Engineer: A leucine on one of the target's helices lies against both a phenylalanine and an alanine of our 70-residue minibinder. The target is a TetR family transcriptional regulator from Actinomycetes.

Target sequence: MTTNEQPTPTTAADRPRSQGQGQGQGRGQGRGRKRSEDSRLSILAAAFELVAEVGYGSLTIEGIASRAGCGKQTIYRWWPSKAHVLLEALAVKGELYVTTEDRGSYEADLRAFLTDTFALASTPTIANILRVLMAEAQIDEEFGTLFRTEFLPRRRDALTLVLERARARGDLPPNPDPSTALDVVFGVLWYRLLAVRRPFTEELVGELVGMLTKGGE

Starting binder: MTFEEFARREGYSEEEARRKLRLARHNRLFRRLYLRWAEENGLDPEDVEVAKEFLMSELGRKLWILASPQ

The two are predicted to dock like this:
Amino acid sequence: MTTNEQPTPTTAADRPRSQGQGQGQGRGQGRGRKRSEDSRLSILAAAFELVAEVGYGSLTIEGIASRAGCGKQTIYRWWPSKAHVLLEALAVKGELYVTTEDRGSYEADLRAFLTDTFALASTPTIANILRVLMAEAQIDEEFGTLFRTEFLPRRRDALTLVLERARARGDLPPNPDPSTALDVVFGVLWYRLLAVRRPFTEELVGELVGMLTKGGE
Amino acid sequence: MTFEEFARREGYSEEEARRKLRLARHNRLFRRLYLRWAEENGLDPEDVEVAKEFLMSELGRKLWILASPQ
């Protein structure tokens, strides 16, 4: 069975249109942007609904298009494959679900971030998609580059916000180094998702918070 | 139909519904979509009842899907 792999478009949905004397095009730009953003969200939401119903193996671009109320060519303009659609859908879900809100202390901020991150990773549909996309990243060079350079950093950047806020507040401990804290959190995440399939428990959250907020005792 | 009835019919807890209201008002992506929707409908985006109306709209329902763990 041949997978239809197209080159990853540079996120066409995020790219502004050509701007030559594009101000004439600006007359319809508000309507074009509204329709593009609505179509994009519809496609991402449809992808999540459908994959939960039929599983990744049975998911098709045609099915996503039908559920989203658009043609498959609309999807292909932004994403060359179902893996690309789900990668973007996961990125958006992580941004919307996993809190980085200021809760008044490093310990509180970190606990909330980890709790949300692990709740998401504990969701069976999400866990399965994460595993499948990591596998795709190992097989397809272009997808793998996108996965490593655009997807993985978004979660690291979110945690970095928590760490930088703690530093500014004065409650970031001198150890571990922030880059090591990031590696510990995401290393544990992927190790348990991929290698040993261990659950993400409240005890794990508490242990990581303890290690990272009280490091160096 | 009230927002509370809508949330219950869709199977969302009160806490989850409240979180979605915060996302509509504060999250970069959702705030932009919400403000545009409110403008197109001639509604005051600072009114919490308008944010509730948004979340019951077709566009807002996509938020429920994308912002939940499911």

What holds them together?

Analyst: That leucine is Leu96. The binder's fifth helix also covers target Leu44, Ala45 and Val92, while its third forms salt bridges with Lys34 and Glu37. All structures and outcomes here are computational predictions, not assay measurements.

Engineer: If we make Ser68Tyr in the binder, do we lose predicted affinity?

Analyst: Yes, it falls. Ser68, in the terminal loop, makes a backbone hydrogen bond to target Lys93. With tyrosine, the binder cannot be placed reliably; perhaps the ring is too bulky there.

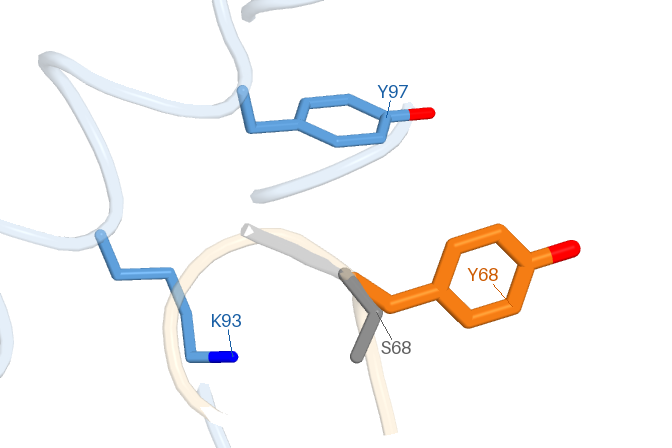
Ser68Tyr near target Lys93 and Tyr97, with the old side chain gray, the new one orange and target residues blue. Here and below, any dashes link polar atoms that lie close in one sampled model; the text follows the consensus of the predictions, so the two can differ.

Engineer: Is Lys62Pro/Leu66Met predicted to bind less well than the current lead?

Analyst: No, about as well, so we keep the starting design. In the fifth helix, Pro62 gives up lysine's hydrogen bond to target Ser42 and rests against Leu41 and Ser42. Met66 retains leucine's hydrophobic contacts and also reaches Ala89 and Lys93. Gains and losses may cancel.

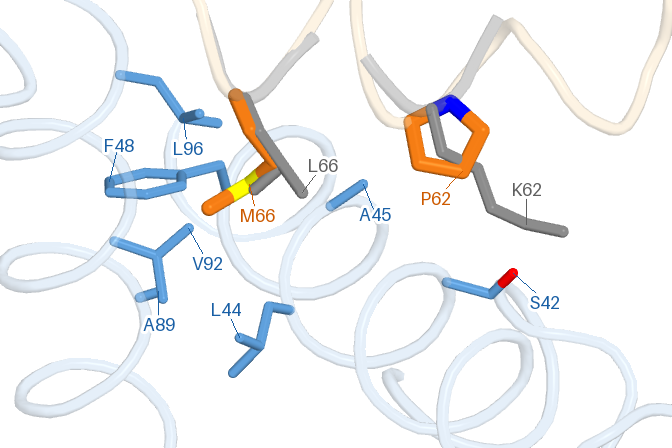
Lys62Pro/Leu66Met with target residues including Ser42, Leu44, Phe48 and Val92.

Engineer: Would Arg19Glu/Leu59Asp/Ile65Thr help or hurt?

Analyst: Hurt, by the prediction. Arg19, in the second helix, loses its bonds to target Asp116 and Tyr97. Asp59 puts negative charge beside target Asp38, while Thr65 gains a hydrogen bond to Glu49. The charge changes are plausible causes, but neither is isolated.

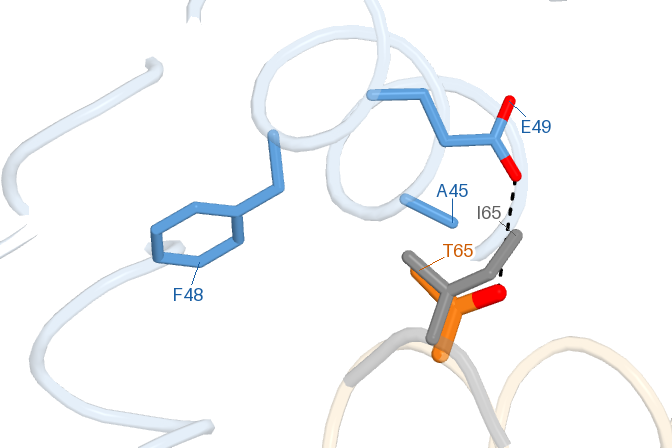
Ile65Thr beside target Ala45, Phe48 and Glu49.

Engineer: With Arg36Tyr/Leu66Met, do we lose predicted affinity?

Analyst: Yes, and the modelled arrangement becomes uncertain. Tyrosine cannot reproduce the salt bridge from Arg36, in the third helix, to target Glu37. Met66 was tolerated alongside Pro62, so suspicion leans toward Tyr36.

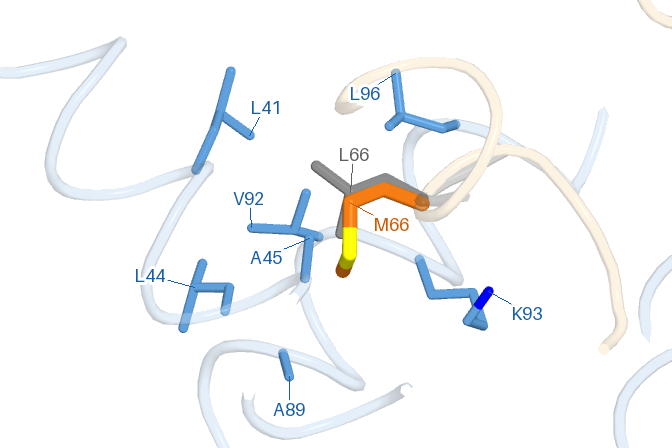
Leu66Met among target Leu44, Ala45, Val92 and Lys93.

Engineer: Does the Lys62Ala variant bind less well in the model?

Analyst: No, it binds better and becomes the current lead. Alanine drops the hydrogen bond and only grazes target Leu41, Ser42 and Ala45. Elsewhere, binder Asn27 bonds to the Glu95 backbone, Leu29 meets Leu96 and Leu59 meets Asp38, although Arg19 loses its bonds and Leu66 leaves Phe48. The smaller side chain probably lets the binder settle differently.

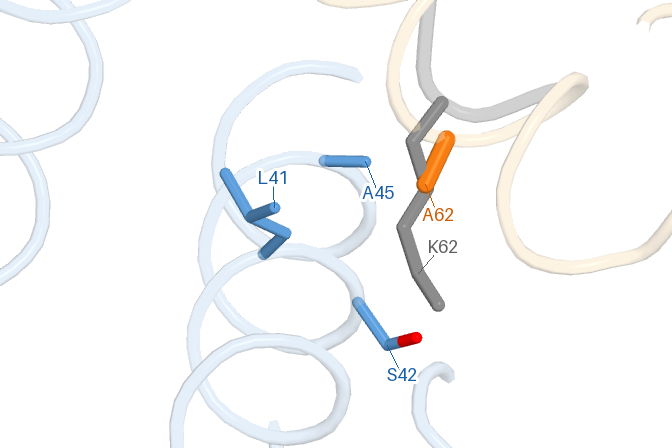
Lys62Ala near target Leu41, Ser42 and Ala45, with the old binder overlaid on the new pose.

Engineer: Would Glu40Asn/Ala67Phe help or hurt?

Analyst: It is predicted to hurt badly. Glu40, now paired with target Arg35, becomes a neutral residue touching Lys34. Phe67 still meets Leu96, but binder Arg32 and Leu33 lose Glu37. Lost charge or added bulk could be responsible.

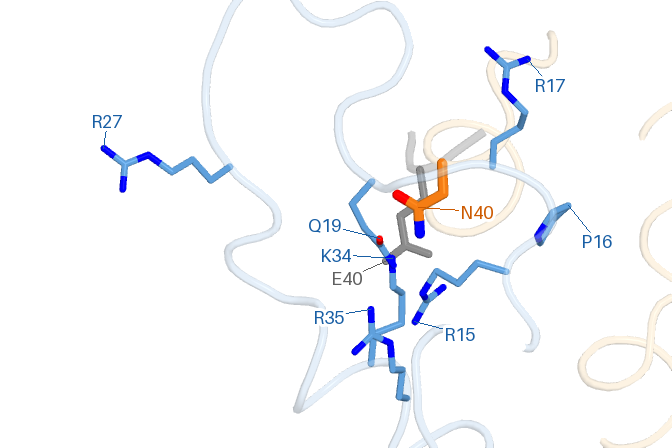
Glu40Asn with target residues including Arg27, Lys34 and Arg35.

Engineer: If we make Arg32Lys/Leu63Met, does modelled affinity fall?

Analyst: Yes, steeply. Arg32 forms a salt bridge with target Glu37, which lysine hardly reaches. Met63 keeps Leu41 and adds Leu96. Arginine's longer, forked side chain may matter, though methionine could share the blame.

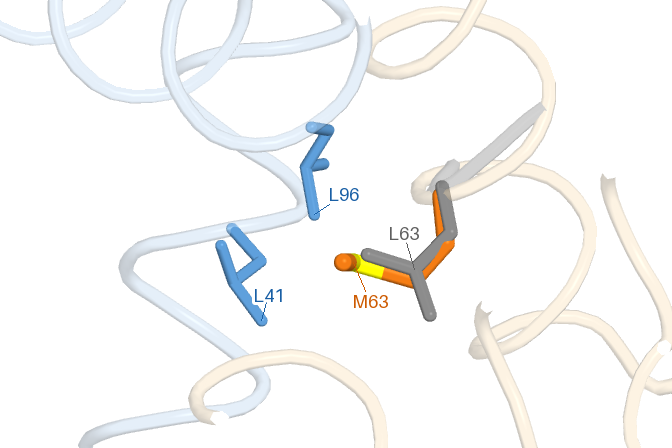
Leu63Met beside target Leu41 and Leu96.

Engineer: Is Arg19Ile/Leu63Met/Leu66Val expected to bind less well than the current lead?

Analyst: Yes, much less well, with no dependable placement. Arg19 has no stable partner in the lead, but Leu63 touches target Leu41, and Leu66 covers Leu44, Ala45 and Val92. Valine is shorter and less suited to helices, so it may underfill that patch, although this round cannot separate the mutations.

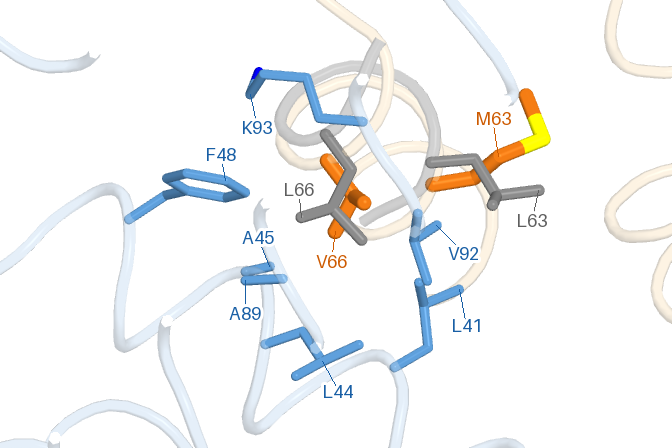
Leu63Met/Leu66Val with target residues including Leu41, Leu44, Ala45 and Val92.

Engineer: Would Thr2Arg/Lys20Phe/Ala24Val help or hurt?

Analyst: Help, in the prediction, and all three enter the current lead. Position 2 is near the binder's start and the others are in its second helix. None holds a lasting target contact before or after, and binder Glu40 even approaches the like-charged Asp38. The contacts do not explain this gain.

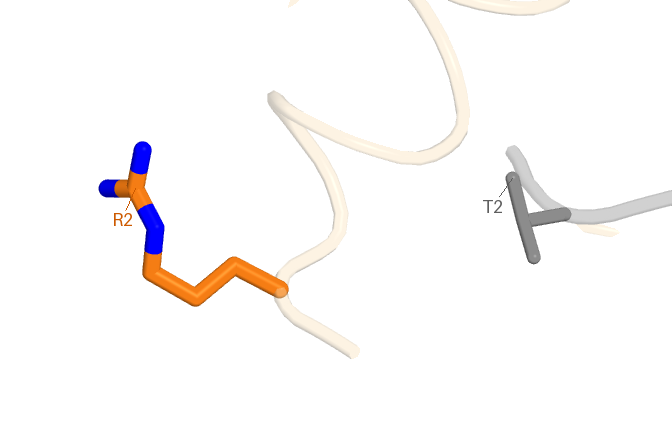
Thr2Arg, with the old binder overlaid on the new pose and no target residue near enough to draw.

Engineer: Does Arg32Lys/Ile65His/Ala67Asn cost us predicted affinity?

Analyst: Yes, a great deal, and the binder's position becomes unreliable. The replaced residues met target Glu37, the Ala45–Glu49 surface and Leu96, respectively. Lys32 again accompanies a large drop, but the polar replacements in the fifth helix could also disrupt packing.

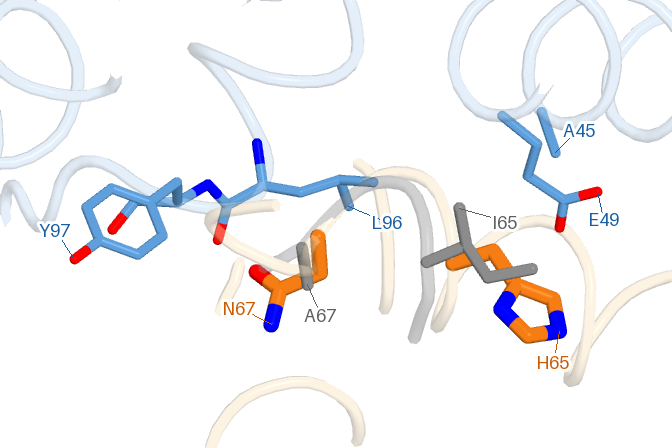
Ile65His/Ala67Asn near target Ala45, Glu49, Leu96 and Tyr97.

Engineer: Does the Leu59Phe variant bind less well in the model?

Analyst: Yes, less well. The ring keeps target Asp38 and adds Leu41, but binder Arg32 and Arg36 both lose their salt bridges to Glu37, and Arg36 also loses Asp38. Extra bulk seems to dislodge the neighbouring charge pairs.

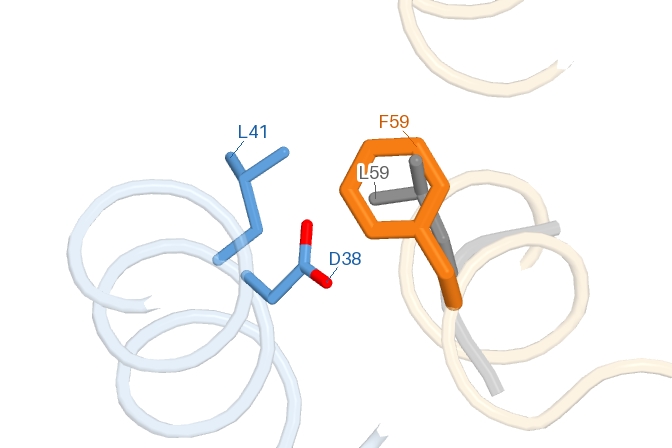
Leu59Phe beside target Asp38 and Leu41, with the old binder overlaid on the new pose.

Engineer: Would Ile65Thr alone help or hurt?

Analyst: Neither, really: predicted binding is similar, and the lead keeps isoleucine. Threonine, also branched, preserves contact with target Ala45 and Glu49 and the backbone bond to Lys93. It adds a hydrogen bond to Glu49 as the binder shifts. This suggests the earlier loss with Thr65 came from its companion mutations.

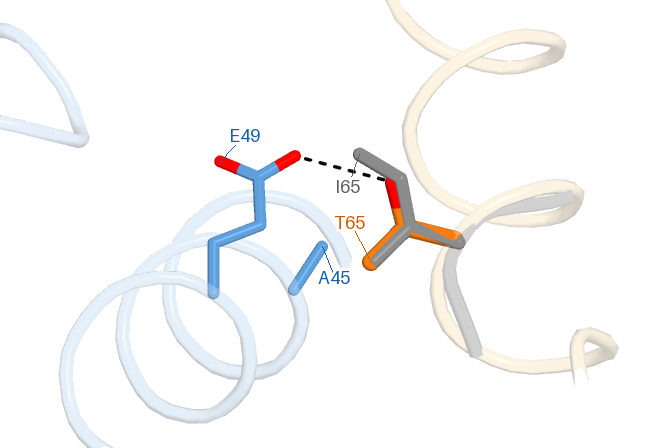
Ile65Thr beside target Ala45 and Glu49.

Engineer: If we make Arg36Trp/Ala62His, do we lose predicted affinity?

Analyst: Yes, it falls. Trp36 lies against target Arg33, Lys34 and Glu37 but forfeits the salt bridges to Glu37 and Asp38. His62 contacts Leu41, Ser42 and Ala45 more fully, and the binder moves. Either lost charge pairing or crowding could outweigh the new packing.

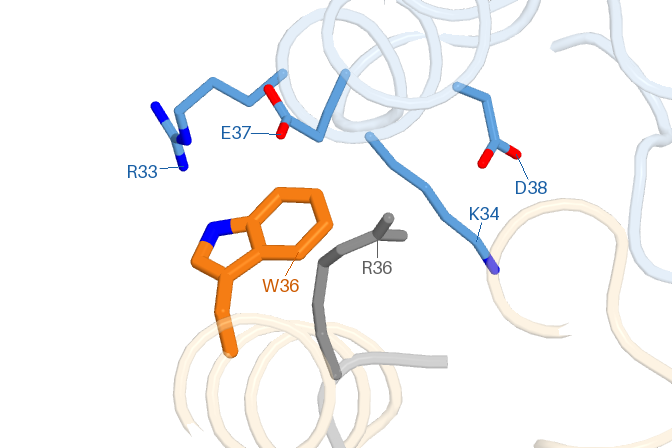
Arg36Trp among target Arg33, Lys34, Glu37 and Asp38.

Engineer: Is Ala67Glu predicted to bind less well than the current lead?

Analyst: Yes, far less well. Glutamate still touches target Leu96, but binder Arg19 loses its packing against Tyr97, Asn27 loses Glu95 and Leu33 loses Glu37. Phenylalanine and asparagine here also accompanied large drops, so the spot probably needs something small and nonpolar.

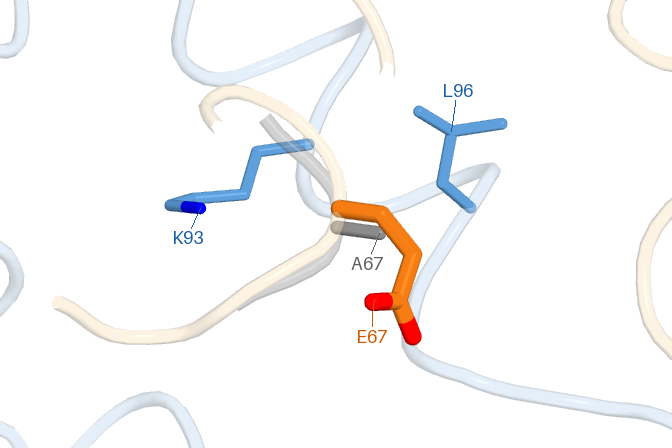
Ala67Glu near target Lys93 and Leu96.

Engineer: Would His26Arg/Trp64Met help or hurt?

Analyst: It is predicted to help, and both join the current lead. In the second helix, His26 touches target Glu101; arginine keeps that contact and adds a salt bridge. Position 64 has no consistent partner either way. Binder Glu58 also gains a hydrogen bond to Ser42, and Glu40 moves away from Asp38, while Arg19 leaves Tyr97. The new charge pair is a plausible contributor, though it is not isolated.

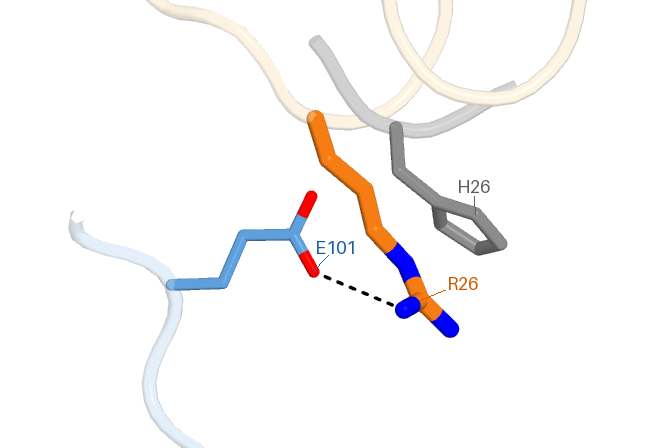
His26Arg beside target Glu101.

Engineer: Which design is best overall?

Analyst: That last one, carrying Thr2Arg/Lys20Phe/Ala24Val/His26Arg/Lys62Ala/Trp64Met. It is predicted to bind far better than the start, with a confidently modelled interface.

Final binder: MRFEEFARREGYSEEEARRFLRLVRRNRLFRRLYLRWAEENGLDPEDVEVAKEFLMSELGRALMILASPQ

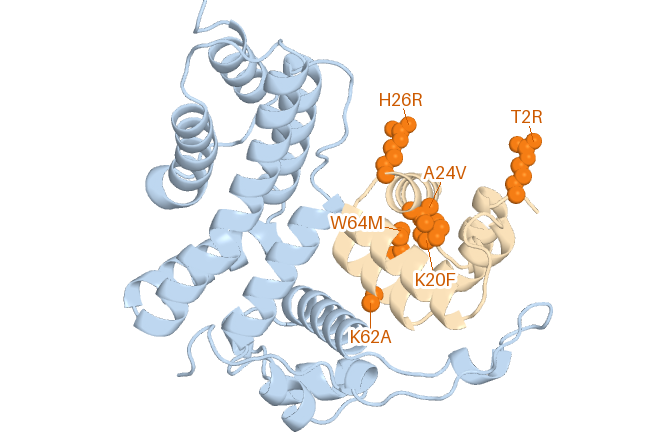
The whole final complex, with the target pale blue, the binder pale orange and side chains that differ from the start as orange spheres.

Engineer: What does this target want from a binder?

Analyst: The predictions favor a snug hydrophobic centre bordered by charge pairs. Binder Leu29, Phe30 and Ala67 surround target Leu96; Leu33, Leu59 and Leu63 cover Leu41; and Leu66 fills the patch at Leu44, Ala45 and Val92. Binder positions 65, 66 and 68 make backbone hydrogen bonds to Lys93, and 65 accepts isoleucine or threonine.

Around that centre, they favor arginines at binder positions 32 and 36 for target Glu37 and Asp38, arginine at 26 for Glu101, and glutamates at 40 and 58 for Arg35 and Lys34. Alanine is preferred at 62 and 67.

The clearest things to avoid are aromatic bulk at 59 or 68 and glutamate at 67. Replacing Arg32 or Arg36, lengthening Leu63, shortening Leu66 or placing an acid at 59 also looks risky, though those mutations appear only in combinations. Extra local packing is a poor trade in these predictions when it costs the surrounding salt bridges.